Interviewer: The target is thioredoxin: MTNCIVELTDGIFKQYILESKKAVLVDFWAEWCNPCKILAPILEDIAKEYEHKLIVTKINIDKNPNTAPKYSIRGIPALLLFKNSELVGTKVGALSKVQLKDFLNLYLK

The starting design is a 70-residue minibinder: SKREALRTILLTINGEEDKNEAMLAFMPFFEAHPELKIHEERIKAALSSGDKEYLKRELRKFYRAVRRVQ

Co-folded model of the target and the binder:
């Protein structure tokens, strides 16, 4: 099993988003968040399925406290989709795989 | 603020506020009041456990501690 999900930190977040040639999906999560754990395997499936047009990433908000406030995140899990270095969509709460694919397909060809 | 923290704690105990959202709301408060960090650790453990009564007990302890903050 290959881990396809890229881990981001406060220090590299902005640069990663700016430099990416693909759309970037960011999962804001924490160890204490049980719905975040439900979402994690769905994101692994999506990372493999969408690898040609999407990079799936995650950021632990306890270890990296400075990024979530910049995007006014008020709940986790939170999924932020960046395309061409711009935030184009957000989802808060655990999603089914179908719901996540519907969200992604709005913005990705 | 102290008032917002107290209100959020009560709403969470009563099930009127999502507990993961409440935890995010508490994070700036914990940064401002490092003496309360032990409560942060206990509440995180209770959240991870999924035990609703354990979480309520820790939130009540946190509530009492917040009332004593200047």
């Amino acid at each position: 099993m290959t881990n396809c999900i890229v881990e981001l930190t406060d220090g590299i977040f902005k640069q990663y988003i700016l430099e990416s040639k693909k759309a970037v999906l960011v999962d804001f999560w924490a160890e204490w968040c049980n719905p975040c754990k439900i979402l994690a395997p769905i994101l692994e499936d999506i990372a493999k399925e969408y690898e040609h047009k999407l990079i799936v990433t995650k950021i632990n908000i306890d270890k990296n406290p400075n990024t979530a406030p910049k995007y006014s995140i008020r709940g986790i899990p939170a999924l932020l989709l960046f395309k061409n270095s711009e935030l184009v969509g957000t989802k808060v709460g655990a999603l089914s795989k179908v719901q996540l694919k519907d969200f992604l397909n709005l913005y990705l060809k | 603020s102290k008032r917002e923290a107290l209100r959020t704690i009560l709403l969470t105990i009563n099930g009127e506020e999502d507990k993961n959202e409440a935890m995010l709301a508490f994070m700036p408060f914990f940064e401002a009041h490092p003496e309360l960090k032990i409560h942060e650790e206990r509440i995180k453990a209770a959240l991870s456990s999924g035990d609703k009564e354990y979480l309520k007990r820790e939130l009540r302890k946190f509530y009492r501690a917040v009332r004593r903050v200047q």

How does it sit?

Designer: Its second and third helices face a mostly looped surface. Binder Asn20, Met23, Leu24, Lys44 and Leu47 surround target Trp32. Leu24 also reaches target Ile61 and Ile73 through Ile76, and binder Met27 meets Ile61. All structures and outcomes here are computed predictions, judged at the interface, rather than measurements.

Interviewer: With that as our template, what does Leu47Lys do?

Designer: Binder Leu47, in helix 3, rests against target Trp32 and makes a backbone hydrogen bond with target Asn34. The candidate scores below the template. No reliable pose emerges, but charged lysine probably suits the aromatic ring less than leucine does here.

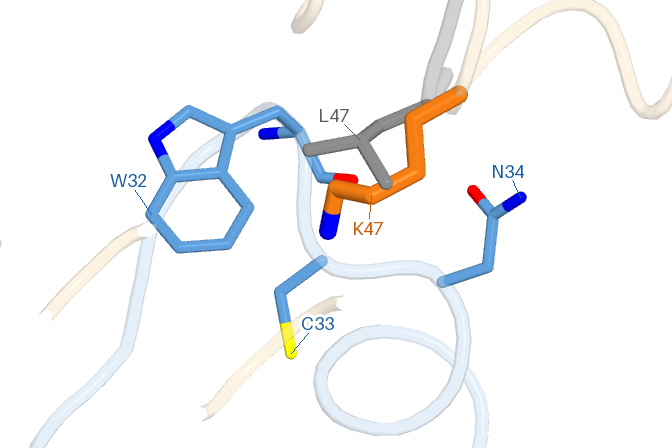
Leu47Lys is overlaid on the template's pose beside target Trp32, Cys33 and Asn34, with the old side chain gray, the new orange and the target's residues blue. Dashes in these pictures mark polar contacts in a single prediction; a bond that most other predictions lack is treated as absent in the text.

Interviewer: And Ser48Ala, next door?

Designer: Binder Ser48 also has a backbone hydrogen bond with target Asn34. Alanine scores below the template. Its placement is uncertain, and losing a side-chain hydroxyl need not break a backbone bond, so the cause is unclear.

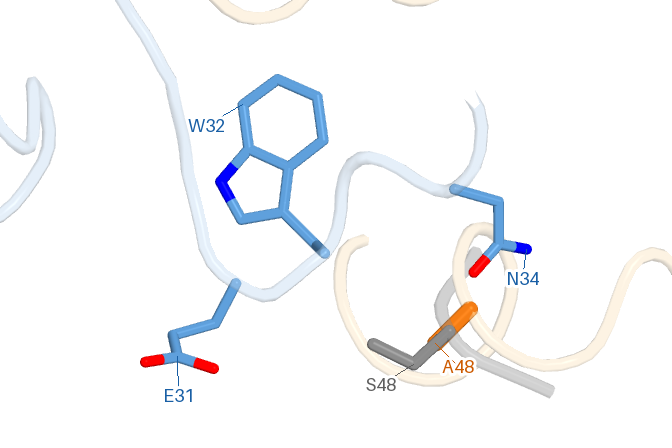
Ser48Ala is shown with target Glu31, Trp32 and Asn34.

Interviewer: What about Glu21Trp, Met23Ala and Ser48Asp together?

Designer: In helix 2, binder Glu21 grazes target Arg74 and Gly75 and Met23 leans on target Trp32, while Ser48 bonds with target Asn34. The combination scores below the template, without a dependable pose. Alanine may uncover the tryptophan, but any of the three could be responsible.

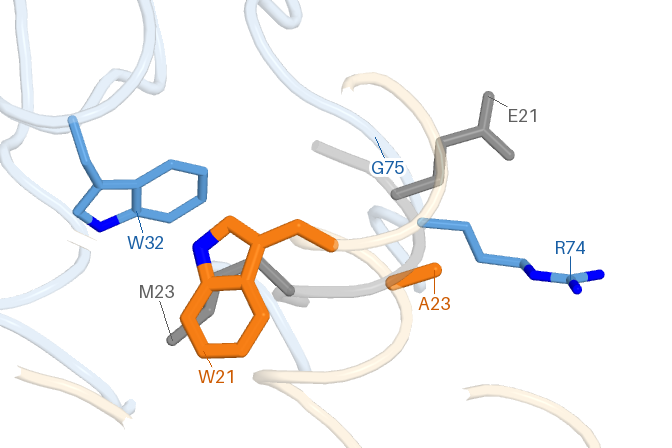
Met23Ala and Glu21Trp are overlaid on the template's pose near target Trp32, Arg74 and Gly75.

Interviewer: How does Asn20Tyr fare?

Designer: Binder Asn20, in helix 2, touches only target Trp32. This candidate scores far above the template and replaces it. Tyrosine keeps that contact and adds target Cys33 and Pro35. Its broad ring probably covers this nonpolar patch better than a small polar amide can.

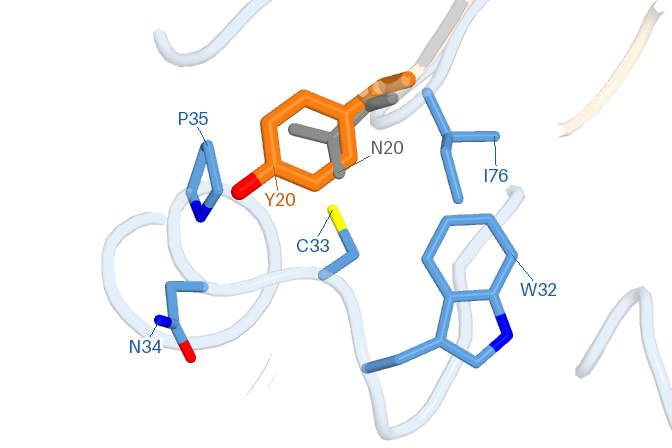
Asn20Tyr is shown with target Trp32, Cys33, Asn34, Pro35 and Ile76.

Interviewer: And Glu31Arg with Lys52Asp?

Designer: Neither binder Glu31, in helix 2, nor Lys52, in helix 4, has a steady target contact. The pair scores above the template, and both carry forward. Arg31 brushes target Pro65, Asp52 makes no stable contact, and binder Leu24 picks up contact with target Trp32 again. A small shift in fit may help, though neither mutation is isolated.

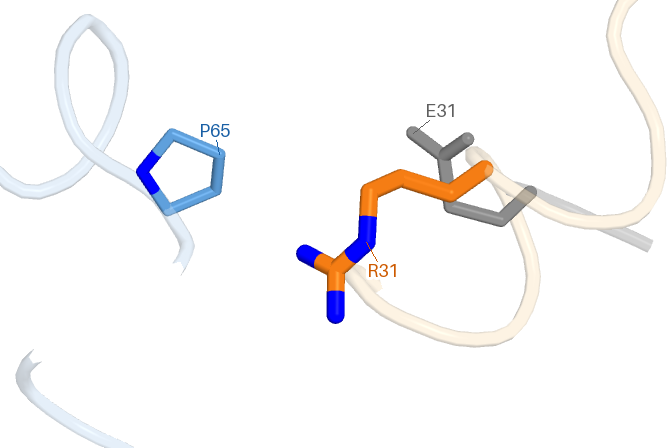
Binder Glu31Arg is shown near target Pro65.

Interviewer: What happens with Lys44Ile?

Designer: Binder Lys44, in helix 3, lies against target Trp32 and forms a salt bridge with target Asp62. Isoleucine scores far below the template and leaves no trustworthy pose. It is shorter and uncharged, so losing the salt bridge is a likely cause.

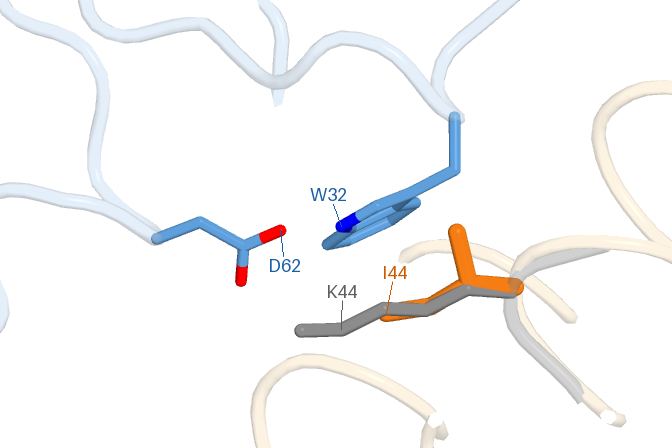
Lys44Ile is overlaid on the template's pose beside target Trp32 and Asp62.

Interviewer: Take Ala5Val, Glu21Ala and Lys37Arg.

Designer: Binder Ala5, in helix 1, and Lys37, in helix 3, lack steady target contacts, and Glu21 skims target Arg74 and Gly75. The candidate scores above the template and takes its place. Contacts at these positions are unchanged, while binder Leu24 loses target Trp32, Ile61 and Ile76. The contacts don't explain the gain.

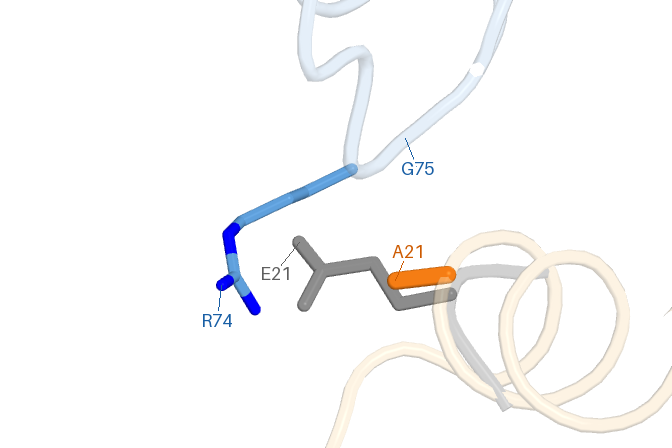
Glu21Ala is shown with target Arg74 and Gly75.

Interviewer: What about Leu24Trp?

Designer: Binder Leu24, in helix 2, now sits against target Ile73, Arg74 and Gly75. Tryptophan scores far below the template. Yet it adds target Ile61, Ala68 and Ile76, plus a hydrogen bond to the backbone of Ile73. Its bulk may disturb how the helix sits, so more contacts need not mean a better fit.

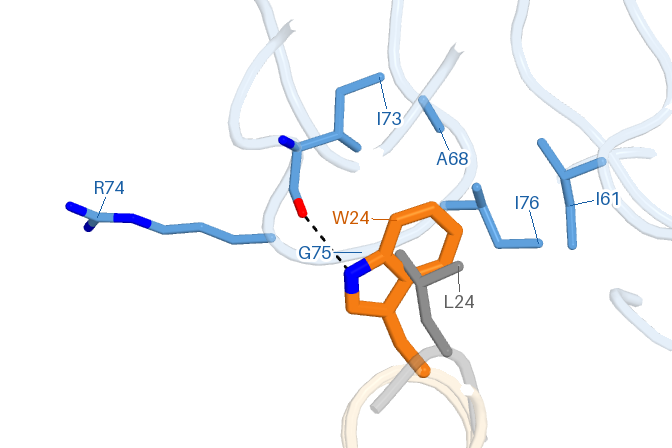
Leu24Trp is shown with target Ile61, Ala68 and Ile73 through Ile76.

Interviewer: And Met23Trp with Leu24Thr?

Designer: Binder Met23 touches target Trp32, and Leu24 the target's Ile73 loop. Together the mutations score far below the template. Trp23 still meets Trp32, as binder Ser48 now does. Thr24 touches target Arg74 and Gly75 and hydrogen-bonds to the Arg74 backbone, but loses Ile73. Poorer hydrophobic packing or the added bulk at 23 could be responsible.

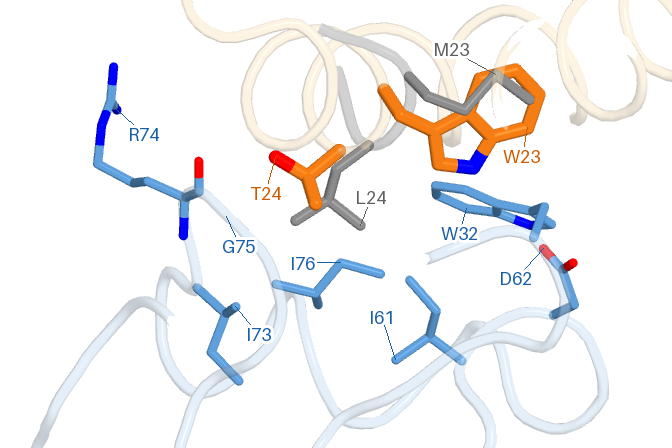
Leu24Thr and Met23Trp are shown with target Trp32, Ile61, Asp62 and Ile73 through Ile76.

Interviewer: What does Leu24Pro do?

Designer: It replaces the same leucine against target Ile73 through Gly75, and scores far below the template. Proline only grazes target Trp32, Ile61 and Ile73. It probably lacks the reach and, having no backbone amide hydrogen, may also distort the helix.

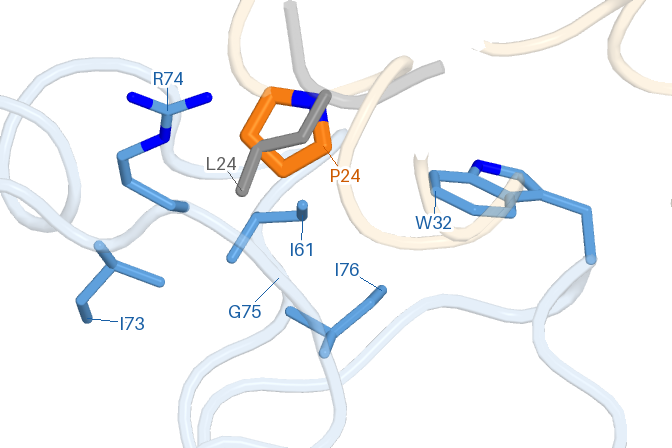
Leu24Pro is shown with target Trp32, Ile61 and Ile73 through Ile76.

Interviewer: How about Tyr20Met, Leu24Tyr and Lys44Arg?

Designer: Binder Tyr20 covers target Trp32, Cys33 and Pro35, Leu24 meets the Ile73 loop, and Lys44 engages target Trp32 and Asp62. This set scores far below the template. Met20 and Arg44 keep those partners, while Tyr24 adds target Ile61, Ala68 and a bond to the Ile73 backbone. The resemblance to Trp24 suggests excess bulk, though the other mutations may contribute.

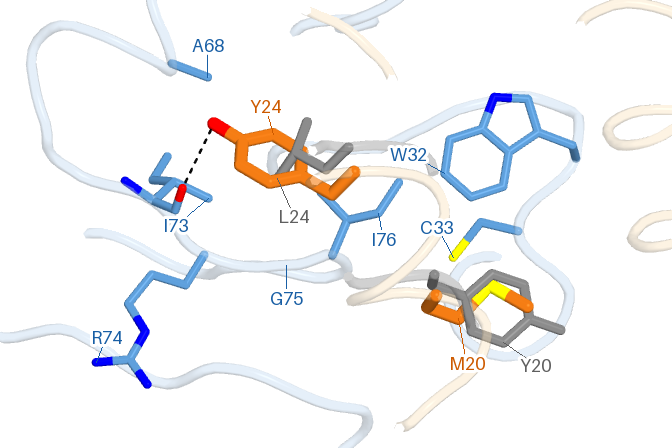
Leu24Tyr and Tyr20Met are shown with target Trp32, Cys33, Ala68 and Ile73 through Ile76.

Interviewer: And Ala21Tyr, Leu47Val and Ser48Ile?

Designer: Binder Ala21 brushes target Arg74 and Gly75, Leu47 rests on target Trp32, and both Leu47 and Ser48 bond with target Asn34. The result scores far below the template. Tyr21 meets Arg74 and Ile48 meets Trp32, but Val47 hardly reaches Trp32 or Asn34, and both hydrogen bonds disappear. Those losses plausibly outweigh the additions.

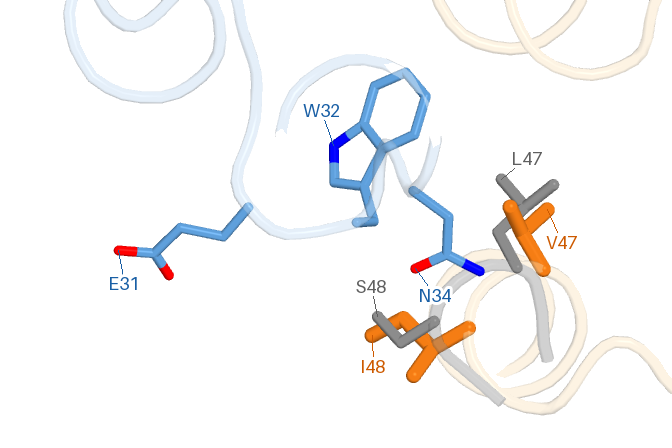
Ser48Ile and Leu47Val are shown with target Glu31, Trp32 and Asn34.

Interviewer: What of Leu24Glu, Lys44Phe and Leu47Ser?

Designer: Between them, the original residues engage the target's Ile73 loop, Trp32, Asn34 and Asp62. The candidate scores far below the template and cannot be placed reliably. Making two hydrophobic positions polar while removing a salt bridge probably strips away too much.

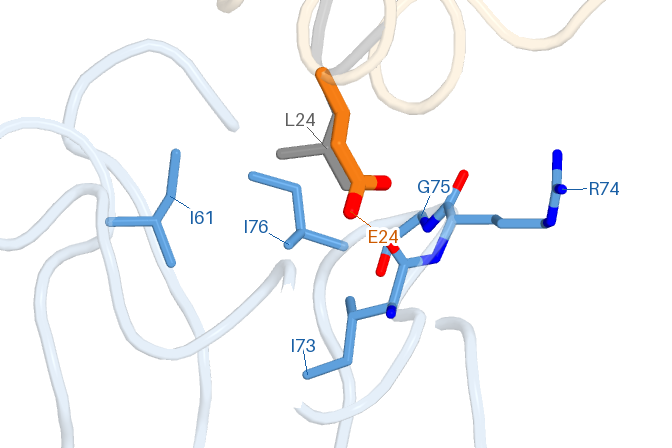
Leu24Glu is overlaid on the template's pose near target Ile61 and Ile73 through Ile76.

Interviewer: Consider Tyr20Leu, Leu24Phe and Leu47Tyr.

Designer: Binder Tyr20 and Leu47 both contact target Trp32, and Leu24 lies on the Ile73 loop. These mutations score far below the template, with no convincing pose. All three replacements offer nonpolar surface, which suggests that shape matters too.

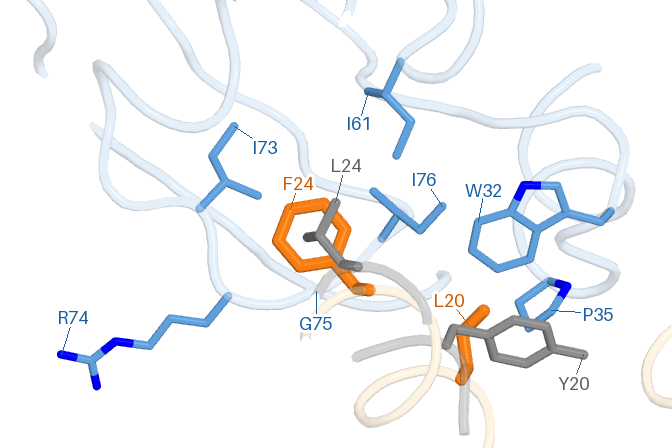
Leu24Phe and Tyr20Leu are shown with target Trp32, Pro35, Ile61 and Ile73 through Ile76.

Interviewer: And Tyr20Thr, Ala21Gln and Lys44Leu?

Designer: Binder Tyr20 covers the target's Trp32 patch, Ala21 skims target Arg74 and Gly75, and Lys44 pairs with target Asp62. The trio scores far below the template. Its pose is uncertain, but losing both the ring and the charge is a plausible reason.

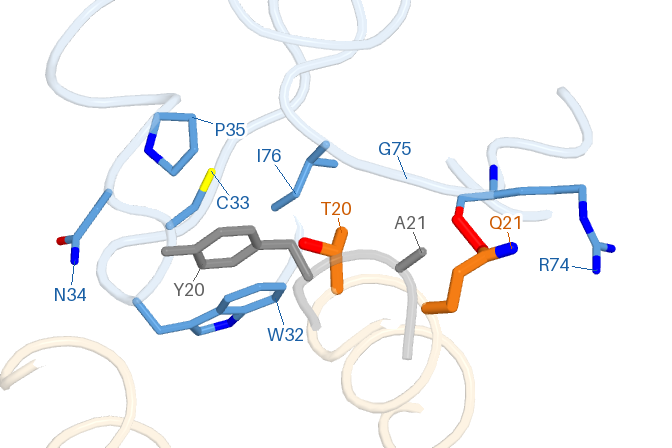
Tyr20Thr and Ala21Gln are shown with target Trp32 through Pro35 and Arg74 through Ile76.

Interviewer: What does Ser48Ile do alone?

Designer: Binder Ser48 contributes its backbone hydrogen bond with target Asn34. Isoleucine scores about level with the template, which stays. It keeps the bond and adds contact with target Trp32. The earlier drop with Ala21Tyr and Leu47Val therefore probably reflects those mutations or the combination.

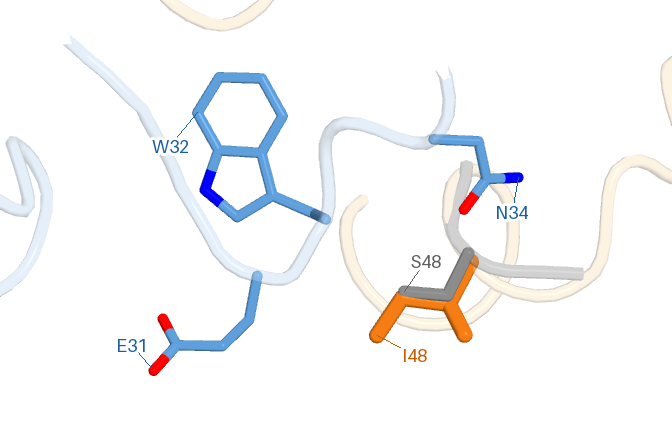
Ser48Ile is shown with target Glu31, Trp32 and Asn34.

Interviewer: Which candidate ranks highest overall?

Designer: The one carrying Ala5Val, Asn20Tyr, Glu21Ala, Glu31Arg, Lys37Arg and Lys52Asp: SKREVLRTILLTINGEEDKYAAMLAFMPFFRAHPELRIHEERIKAALSSGDDEYLKRELRKFYRAVRRVQ

It scores far above the start, with a confidently predicted interface.

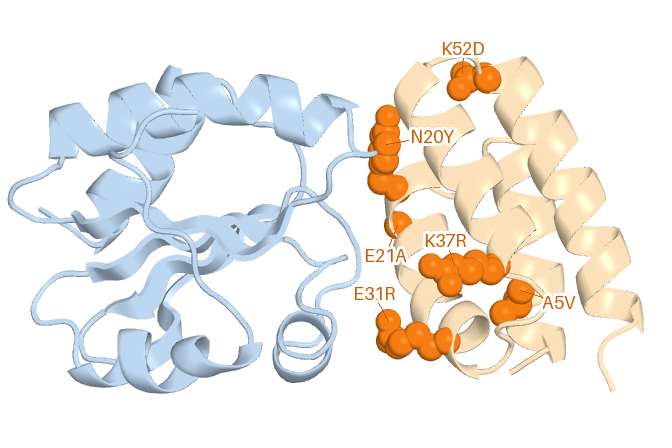
The whole final complex is shown with the target pale blue, the binder pale orange and side chains that differ from the start as orange spheres.

Interviewer: So what does this target want from a binder?

Designer: The predictions favor enclosing target Trp32 with binder Tyr20, Met23, Lys44 and Leu47, the tyrosine ring extending over target Cys33 and Pro35. They favor a long, positive side chain at 44 for target Asp62, and backbone hydrogen bonds from 47 and 48 to target Asn34. Position 48 accepts serine or isoleucine, though alanine scores lower. Medium-sized, hydrophobic leucine suits 24 against the target's Ile73 loop, while binder Met27 and Arg31 meet target Ile61 and Pro65 respectively.

They disfavor tryptophan or proline at 24, isoleucine at 44 and lysine at 47. Other aromatic or polar residues at 24, and replacements for Tyr20, also look unfavorable, though that evidence comes only from combined mutations.